Minibinder variants against a bacterial PilZ domain-containing protein

Target sequence: MKVQLQRQAVRLRVDEEELAQLLAGESVENLTRFGGDRGWGMVLSLHAGQQAVLLEGSEYCRLMLPREAVQSLALRLPCRDGLGFGIALDDDISLQLQFDVDVRDSLRQRGPHRRAPST

Starting binder sequence: NEANDALVSPEELERDFARLRRIARKIRAAAEAGDEKAARRYLREFEAAVRKMRHGRHKRILLQILKQSQSPAEAVSLFEVYMREAA

Modelled complex:
């Protein structure tokens, strides 16, 4: 899984294999160690709720996406437009989350891409 | 202030978690019985128990779970995920 962080914005990108893992109820991850016991990472999984969720962990953060939204996106692949979510945190802080599936990988696996909205 | 979390004994923290697990079981049982009124009443009991915790980090994360949850059943599900990862 590729992760891009910019202030209060997080972009997650998975390939088709990782998407299949998520839909099967498995987690996908990006974990980085900085030496000693220090590390950073994000773990992505799905849940039955309708919103994106953030769970703080000891070495990583867990993000959880709505299963139904990711299933619907999977039926539309190849698609450049992923899913967007806002996560309300404490004291008027919010996290903006974008989830995408690698369009090049989708083309290799699914053939010609479907028409996607321009944005 | 989370700087004082090391002052919370393992025994106190385990008592707090045991209480939260008992209330969570009541929430789940009420939700499964279709008793939404009781489920929401037990969820308020759960929140009150969280707010009494002295461990600041766990309290903050548990309050975030409650804020992010859209139903009593979802709150219990997220609490259970958190408890597995905090172990």
């Amino acid at each position: 899984m590729k992760v891009q962080l910019q202030r209060q914005a997080v972009r997650l990108r998975v390939d088709e294999e990782e998407l299949a893992q998520l839909l099967a109820g498995e987690s996908v991850e990006n974990l980085t160690r900085f030496g000693g016991d220090r590390g950073w990472g994000m773990v992505l999984s799905l849940h039955a709720g309708q919103q994106a969720v953030l769970l703080e962990g000891s070495e990583y953060c867990r993000l959880m996406l709505p299963r139904e939204a990711v299933q619907s996106l999977a039926l539309r692949l190849p698609c450049r437009d992923g899913l967007g979510f806002g996560i309300a945190l404490d004291d008027d802080i919010s996290l903006q989350l974008q989830f995408d599936v690698d369009v090049r990988d989708s083309l290799r696996q699914r053939g010609p891409h479907r028409r996607a909205p321009s944005t | 202030n989370e700087a004082n979390d090391a002052l919370v004994s393992p025994e106190e923290l385990e008592r707090d978690f045991a209480r939260l697990r008992r209330i969570a079981r009541k929430i789940r049982a009420a939700a499964e019985a279709g008793d939404e009124k009781a489920a929401r009443r037990y969820l308020r009991e759960f929140e009150a128990a969280v707010r009494k915790m002295r461990h600041g980090r766990h309290k903050r994360i548990l309050l975030q779970i409650l804020k992010q949850s859209q139903s009593p059943a979802e709150a219990v599900s997220l609490f259970e995920v958190y408890m597995r990862e905090a172990a």

Every structure and outcome here is computed, and none rests on a binding measurement.

1. The swap is Q70E, in a binder loop where the glutamine rests against target Q51. It is predicted to be harmful, so the starting design remains the running best. The variant has no reliable modelled placement. Since the side chain hardly changes size, the added charge or lost amide may be responsible.

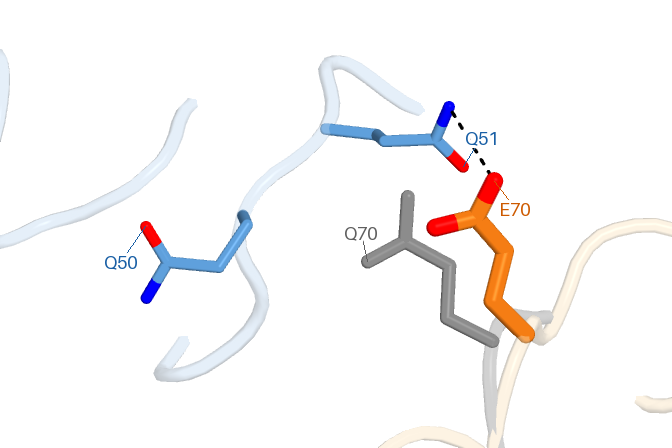
Q70E beside target Q50 and Q51, with the old side chain gray, the new one orange and target residues blue. The close-ups each come from a single predicted structure, whose polar contacts are dashed; a bond that most other predictions lack is treated as absent in the text.

2. This step makes I61A/Q64E/Q70Y. In binder helix 3, I61 lies against target E56 and Q64 grazes target E56 and D90; Q70 meets target Q51. The variant is predicted to bind worse and is dropped. Its pose is uncertain, though a glutamate near the target's acidic residues could be repelled.

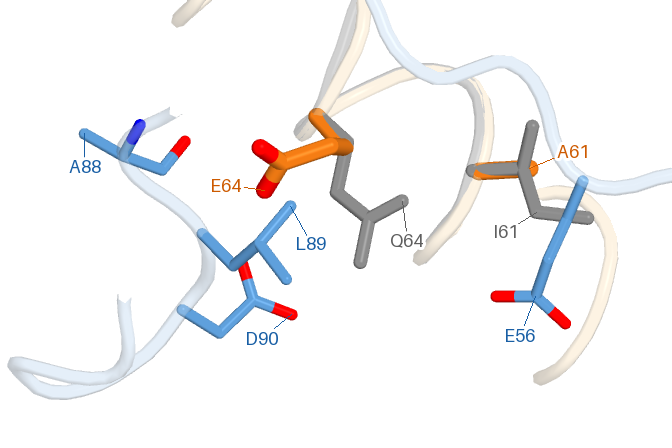
Q64E and I61A near target E56 and D90.

3. Next comes R60K/Q64H/Q68W/L78N. Binder R60 forms a salt bridge with target E56, which Q64 brushes. Binder Q68 hydrogen-bonds to target Q51 and L54 and, like L78, leans on target V53. The result is a poorer predicted binder, and the running best stands. No dependable pose emerges; disturbed packing around V53 is one possible cause.

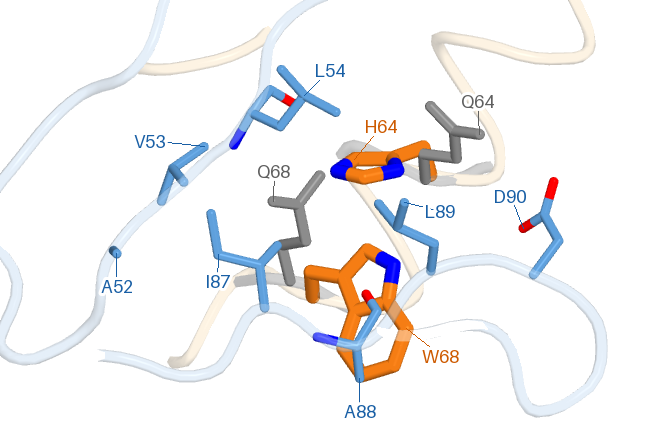
Q68W and Q64H near target V53, L54 and D90.

4. S69L replaces a loop serine in faint contact with target Q51. The swap is predicted to be harmful and is not kept. The model cannot place this variant with confidence, and the serine's slight contact does not explain the loss.

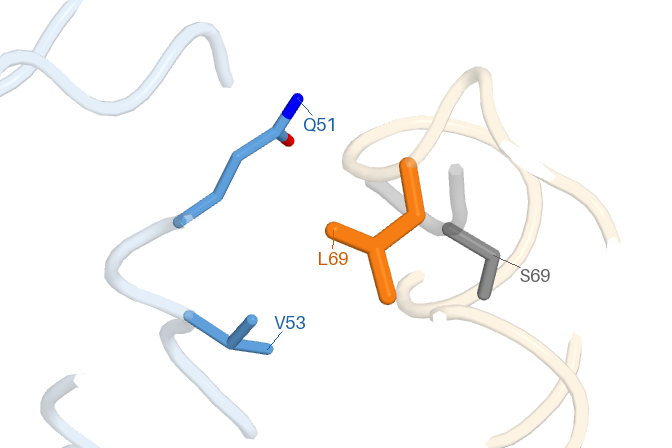
S69L beside target Q51 and V53.

5. R57K/R60D/E85T changes the binder's salt-bridging residues: R57 and R60 pair with target E56, and E85 with target R62. R57 also bonds to the backbone of target G57. This variant is predicted to bind better and becomes the running best. The pose shifts, leaving K57 and D60 without stable contacts, while T85 touches target S27 and hydrogen-bonds to R62. Binder Q70 and E74 engage target Q51 more fully, and S77 bonds to the backbone of target A48. The new seating may outweigh the lost salt bridges, but no single swap can take the credit.

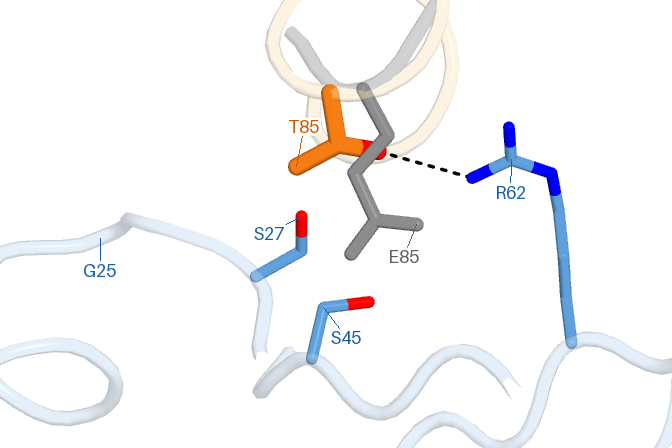
E85T among target G25, S27, S45 and R62.

6. The swaps are I61R/E74M/R84K/T85I. Binder I61 now sits on target L55, while E74, R84 and T85 hydrogen-bond to target Q51, G25 and R62, respectively. Predicted to bind far worse, the variant is discarded. It has no trustworthy pose, perhaps because it puts charge against a leucine and nonpolar groups against polar partners.

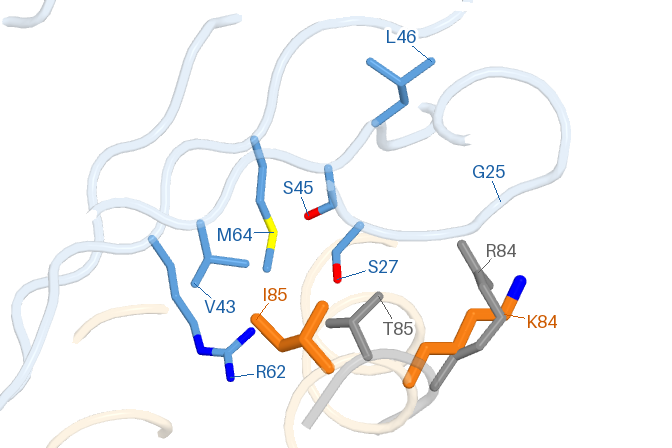
T85I and R84K near target G25, S27 and R62.

7. Q68K alters a helix 3 residue that hydrogen-bonds through its backbone to target Q51 and also bonds to the backbone of target L54. The swap is predicted to be helpful and is carried forward. K68 keeps those bonds and adds packing against target V53, which lysine's longer hydrocarbon stretch probably suits.

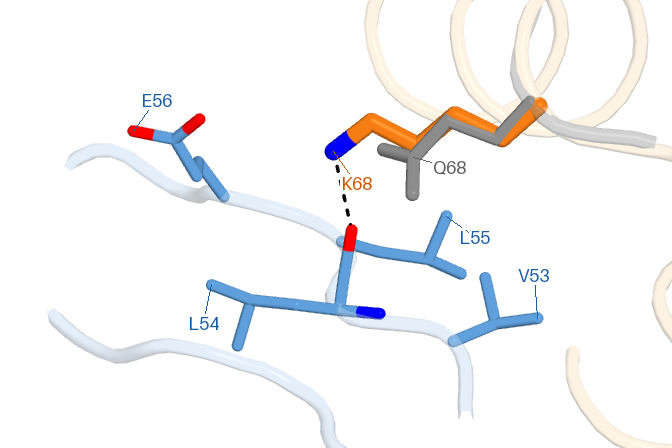
Q68K alongside target V53, L54, L55 and E56.

8. A86P falls in the binder's tail, where the alanine just reaches target R62. It is predicted to be harmless but no help, so the running best is unchanged. P86 skims target S27 and Y60, while binder R84 and T85 lose their packing on target G25 and S27. These peripheral contacts seem to matter little.

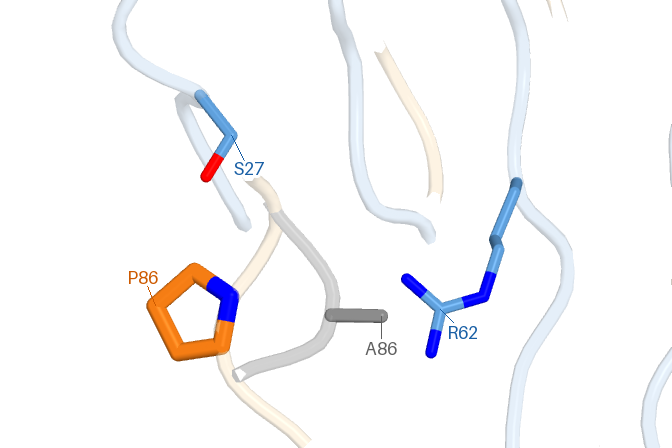
A86P near target S27 and R62.

9. This step combines I61V/E74N/L78R/A86S. I61 contacts target L55, E74 meets target H47 and Q51, L78 nestles among target H47, V53 and M64, and A86 grazes target R62. The combination is a far poorer predicted binder and is set aside. No reliable pose results. Arginine on a largely nonpolar patch is a plausible cause, though it is not tested alone.

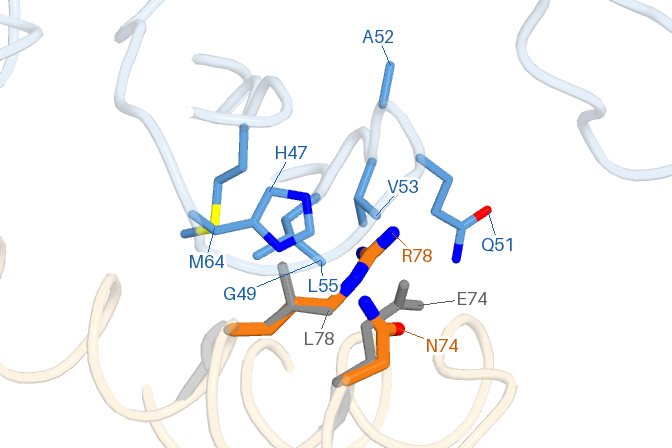
L78R and E74N near target H47, Q51, V53 and M64.

10. In D60R/S69A/A86P/A87Q, the old D60 and A87 have no lasting contact, while S69 and A86 lightly touch target Q51 and R62. The set is predicted to be helpful, and all four swaps enter the running best. R60 brushes target E56, G57 and S58, and the other new residues make similarly faint contacts. Removing a negative charge near E56 may help, but the contacts do not settle the cause.

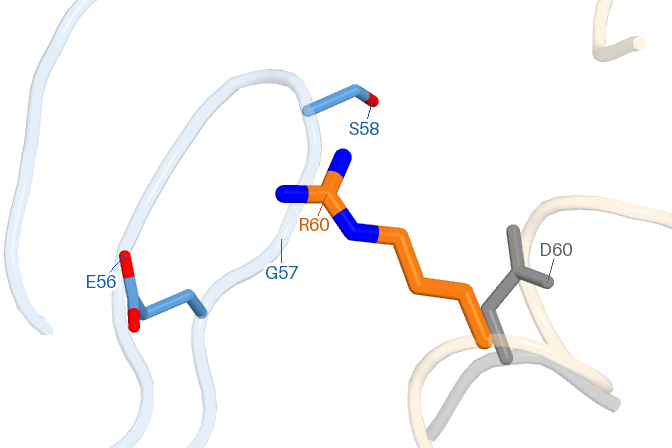
D60R near target E56, G57 and S58.

11. Next is I61E/I65V/K68R/E74R. Both isoleucines rest on target L55, K68 engages target Q51, V53 and L54, and E74 holds target H47 and Q51. The variant is predicted to bind far worse and is dropped. Its placement is unresolved; poorer nonpolar cover for L55 and the charge reversal beside Q51 could both contribute.

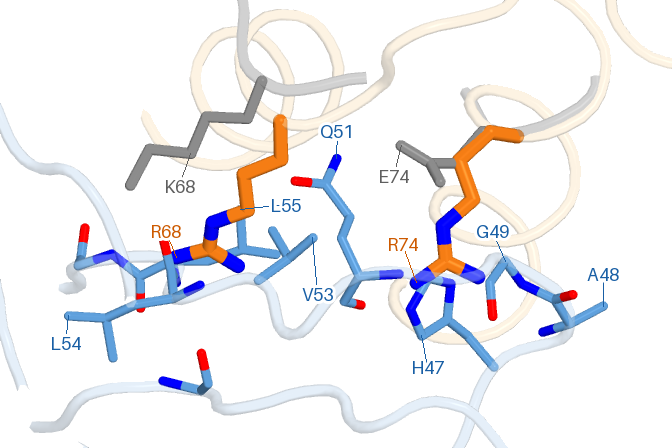
E74R and K68R near target H47, Q51, V53 and L54.

12. R60W replaces the binder arginine that skirts target E56, G57 and S58. The variant is predicted to bind about as well, and R60 stays. W60 hydrogen-bonds to the E56 backbone, which apparently offers no net gain over arginine.

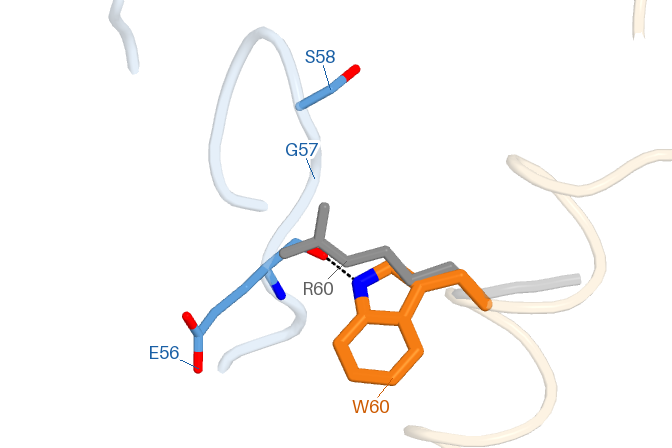
R60W beside target E56, G57 and S58.

13. T85E restores the starting residue where threonine now only grazes target S27, V43, S45 and R62. This gives a better predicted binder and a new running best. E85 lies against V43 and S45, hydrogen-bonds to S45 and forms a salt bridge with R62, while binder P86 gains contact with target E29. Glutamate's reach and charge likely account for the improvement.

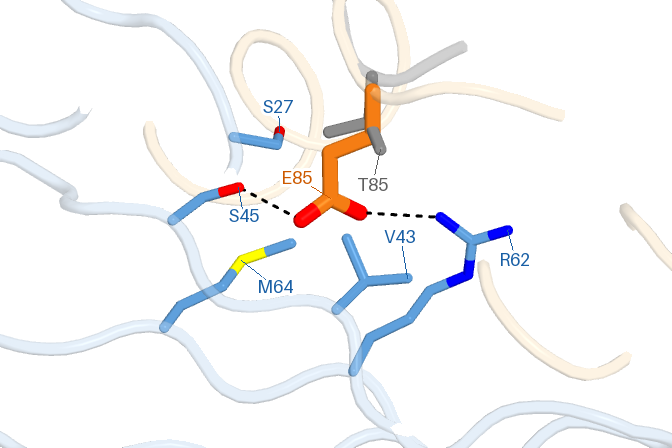
T85E among target S27, V43, S45 and R62.

14. The swaps are I65T/L78Q/R84K/E85M. I65 covers target L55, and L78 covers target H47, V53 and M64. R84 skims target G25, and E85 engages target V43, S45 and R62. Together the swaps are predicted to be very harmful, and none is kept. The binder adopts a different pose in which none of the new residues holds a steady contact, possibly because nonpolar packing and the salt bridge go at once.

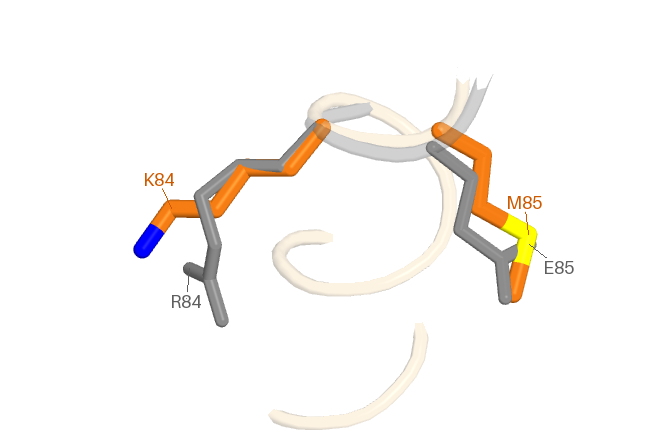
E85M and R84K, with no target residue close enough to be drawn.

15. R60K changes an arginine that now bonds to the backbone of target E56 and lies against target G57. The swap is predicted to be harmless, without benefit, so the running best keeps arginine. K60 makes only glancing contact with those residues, suggesting that the backbone bond contributes little.

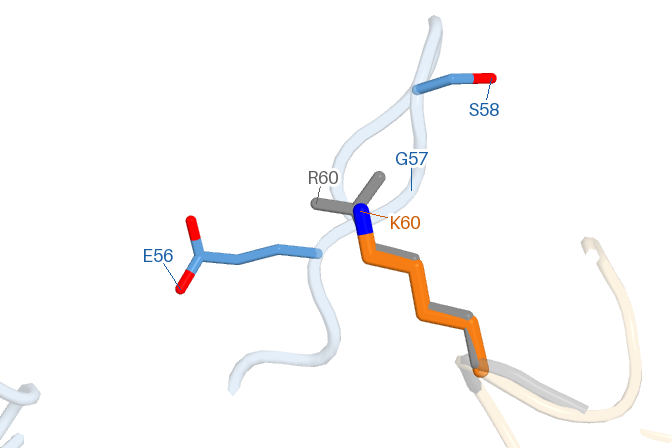
R60K beside target E56, G57 and S58.

16. This step makes I61V/Q64L/S77P/L78I. I61 and Q64 touch target L55, Q64 and S77 bond to the backbones of target E56 and A48, and L78 sits on target H47, V53 and M64. The variant is predicted to bind far worse and is not adopted. L64 and P77 pack without those bonds, V61 scarcely reaches L55, and I78 loses H47. Binder K68 trades target Q51 and V53 for a salt bridge with target E56, and binder E2 loses its bond to target S58. These losses probably add up, and proline may also strain helix 4.

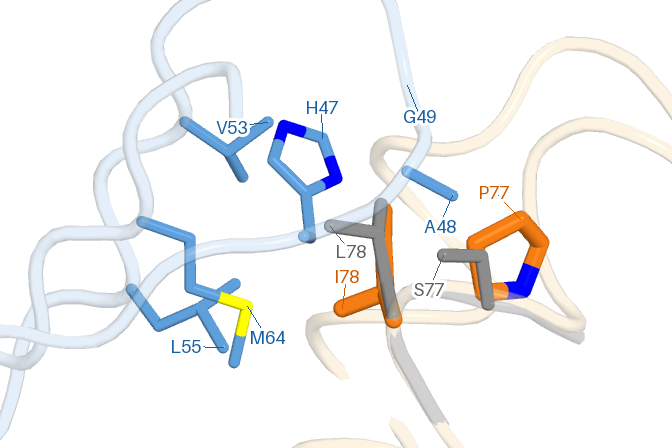
L78I and S77P near target H47, A48, V53 and M64.

The best design overall comes from step 13 and is predicted to bind far better than the start. Its net change is R57K/Q68K/S69A/A86P/A87Q, since positions 60 and 85 return to their starting residues.

Final binder sequence: NEANDALVSPEELERDFARLRRIARKIRAAAEAGDEKAARRYLREFEAAVRKMRHGKHKRILLQILKKAQSPAEAVSLFEVYMREPQ

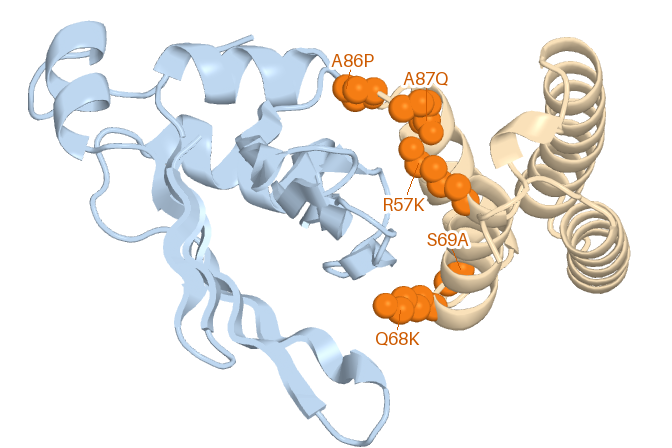
The whole final complex, with the target pale blue, the binder pale orange and side chains that differ from the start as orange spheres.

The predictions favor a binder that covers the target's strands with nonpolar side chains: I61 and I65 on target L55, L78 on target H47, V53 and M64, and V81 on H47 and M64. Every variant that changes I61, I65 or L78 is predicted to bind worse, although each carries other swaps too.

Around that patch, single swaps support lysine at binder position 68 against target V53, glutamate at 85 against target S45 and R62, and glutamine over glutamate at 70 beside target Q51. Binder Q64, E74 and S77 supply modelled hydrogen bonds, so polar side chains appear to suit them, though they change only in combinations. Position 60 accepts arginine, lysine or tryptophan about equally. The predictions disfavor leucine at 69 and, less certainly, proline at 77 and shorter, polar or charged side chains in place of the binder's nonpolar contacts.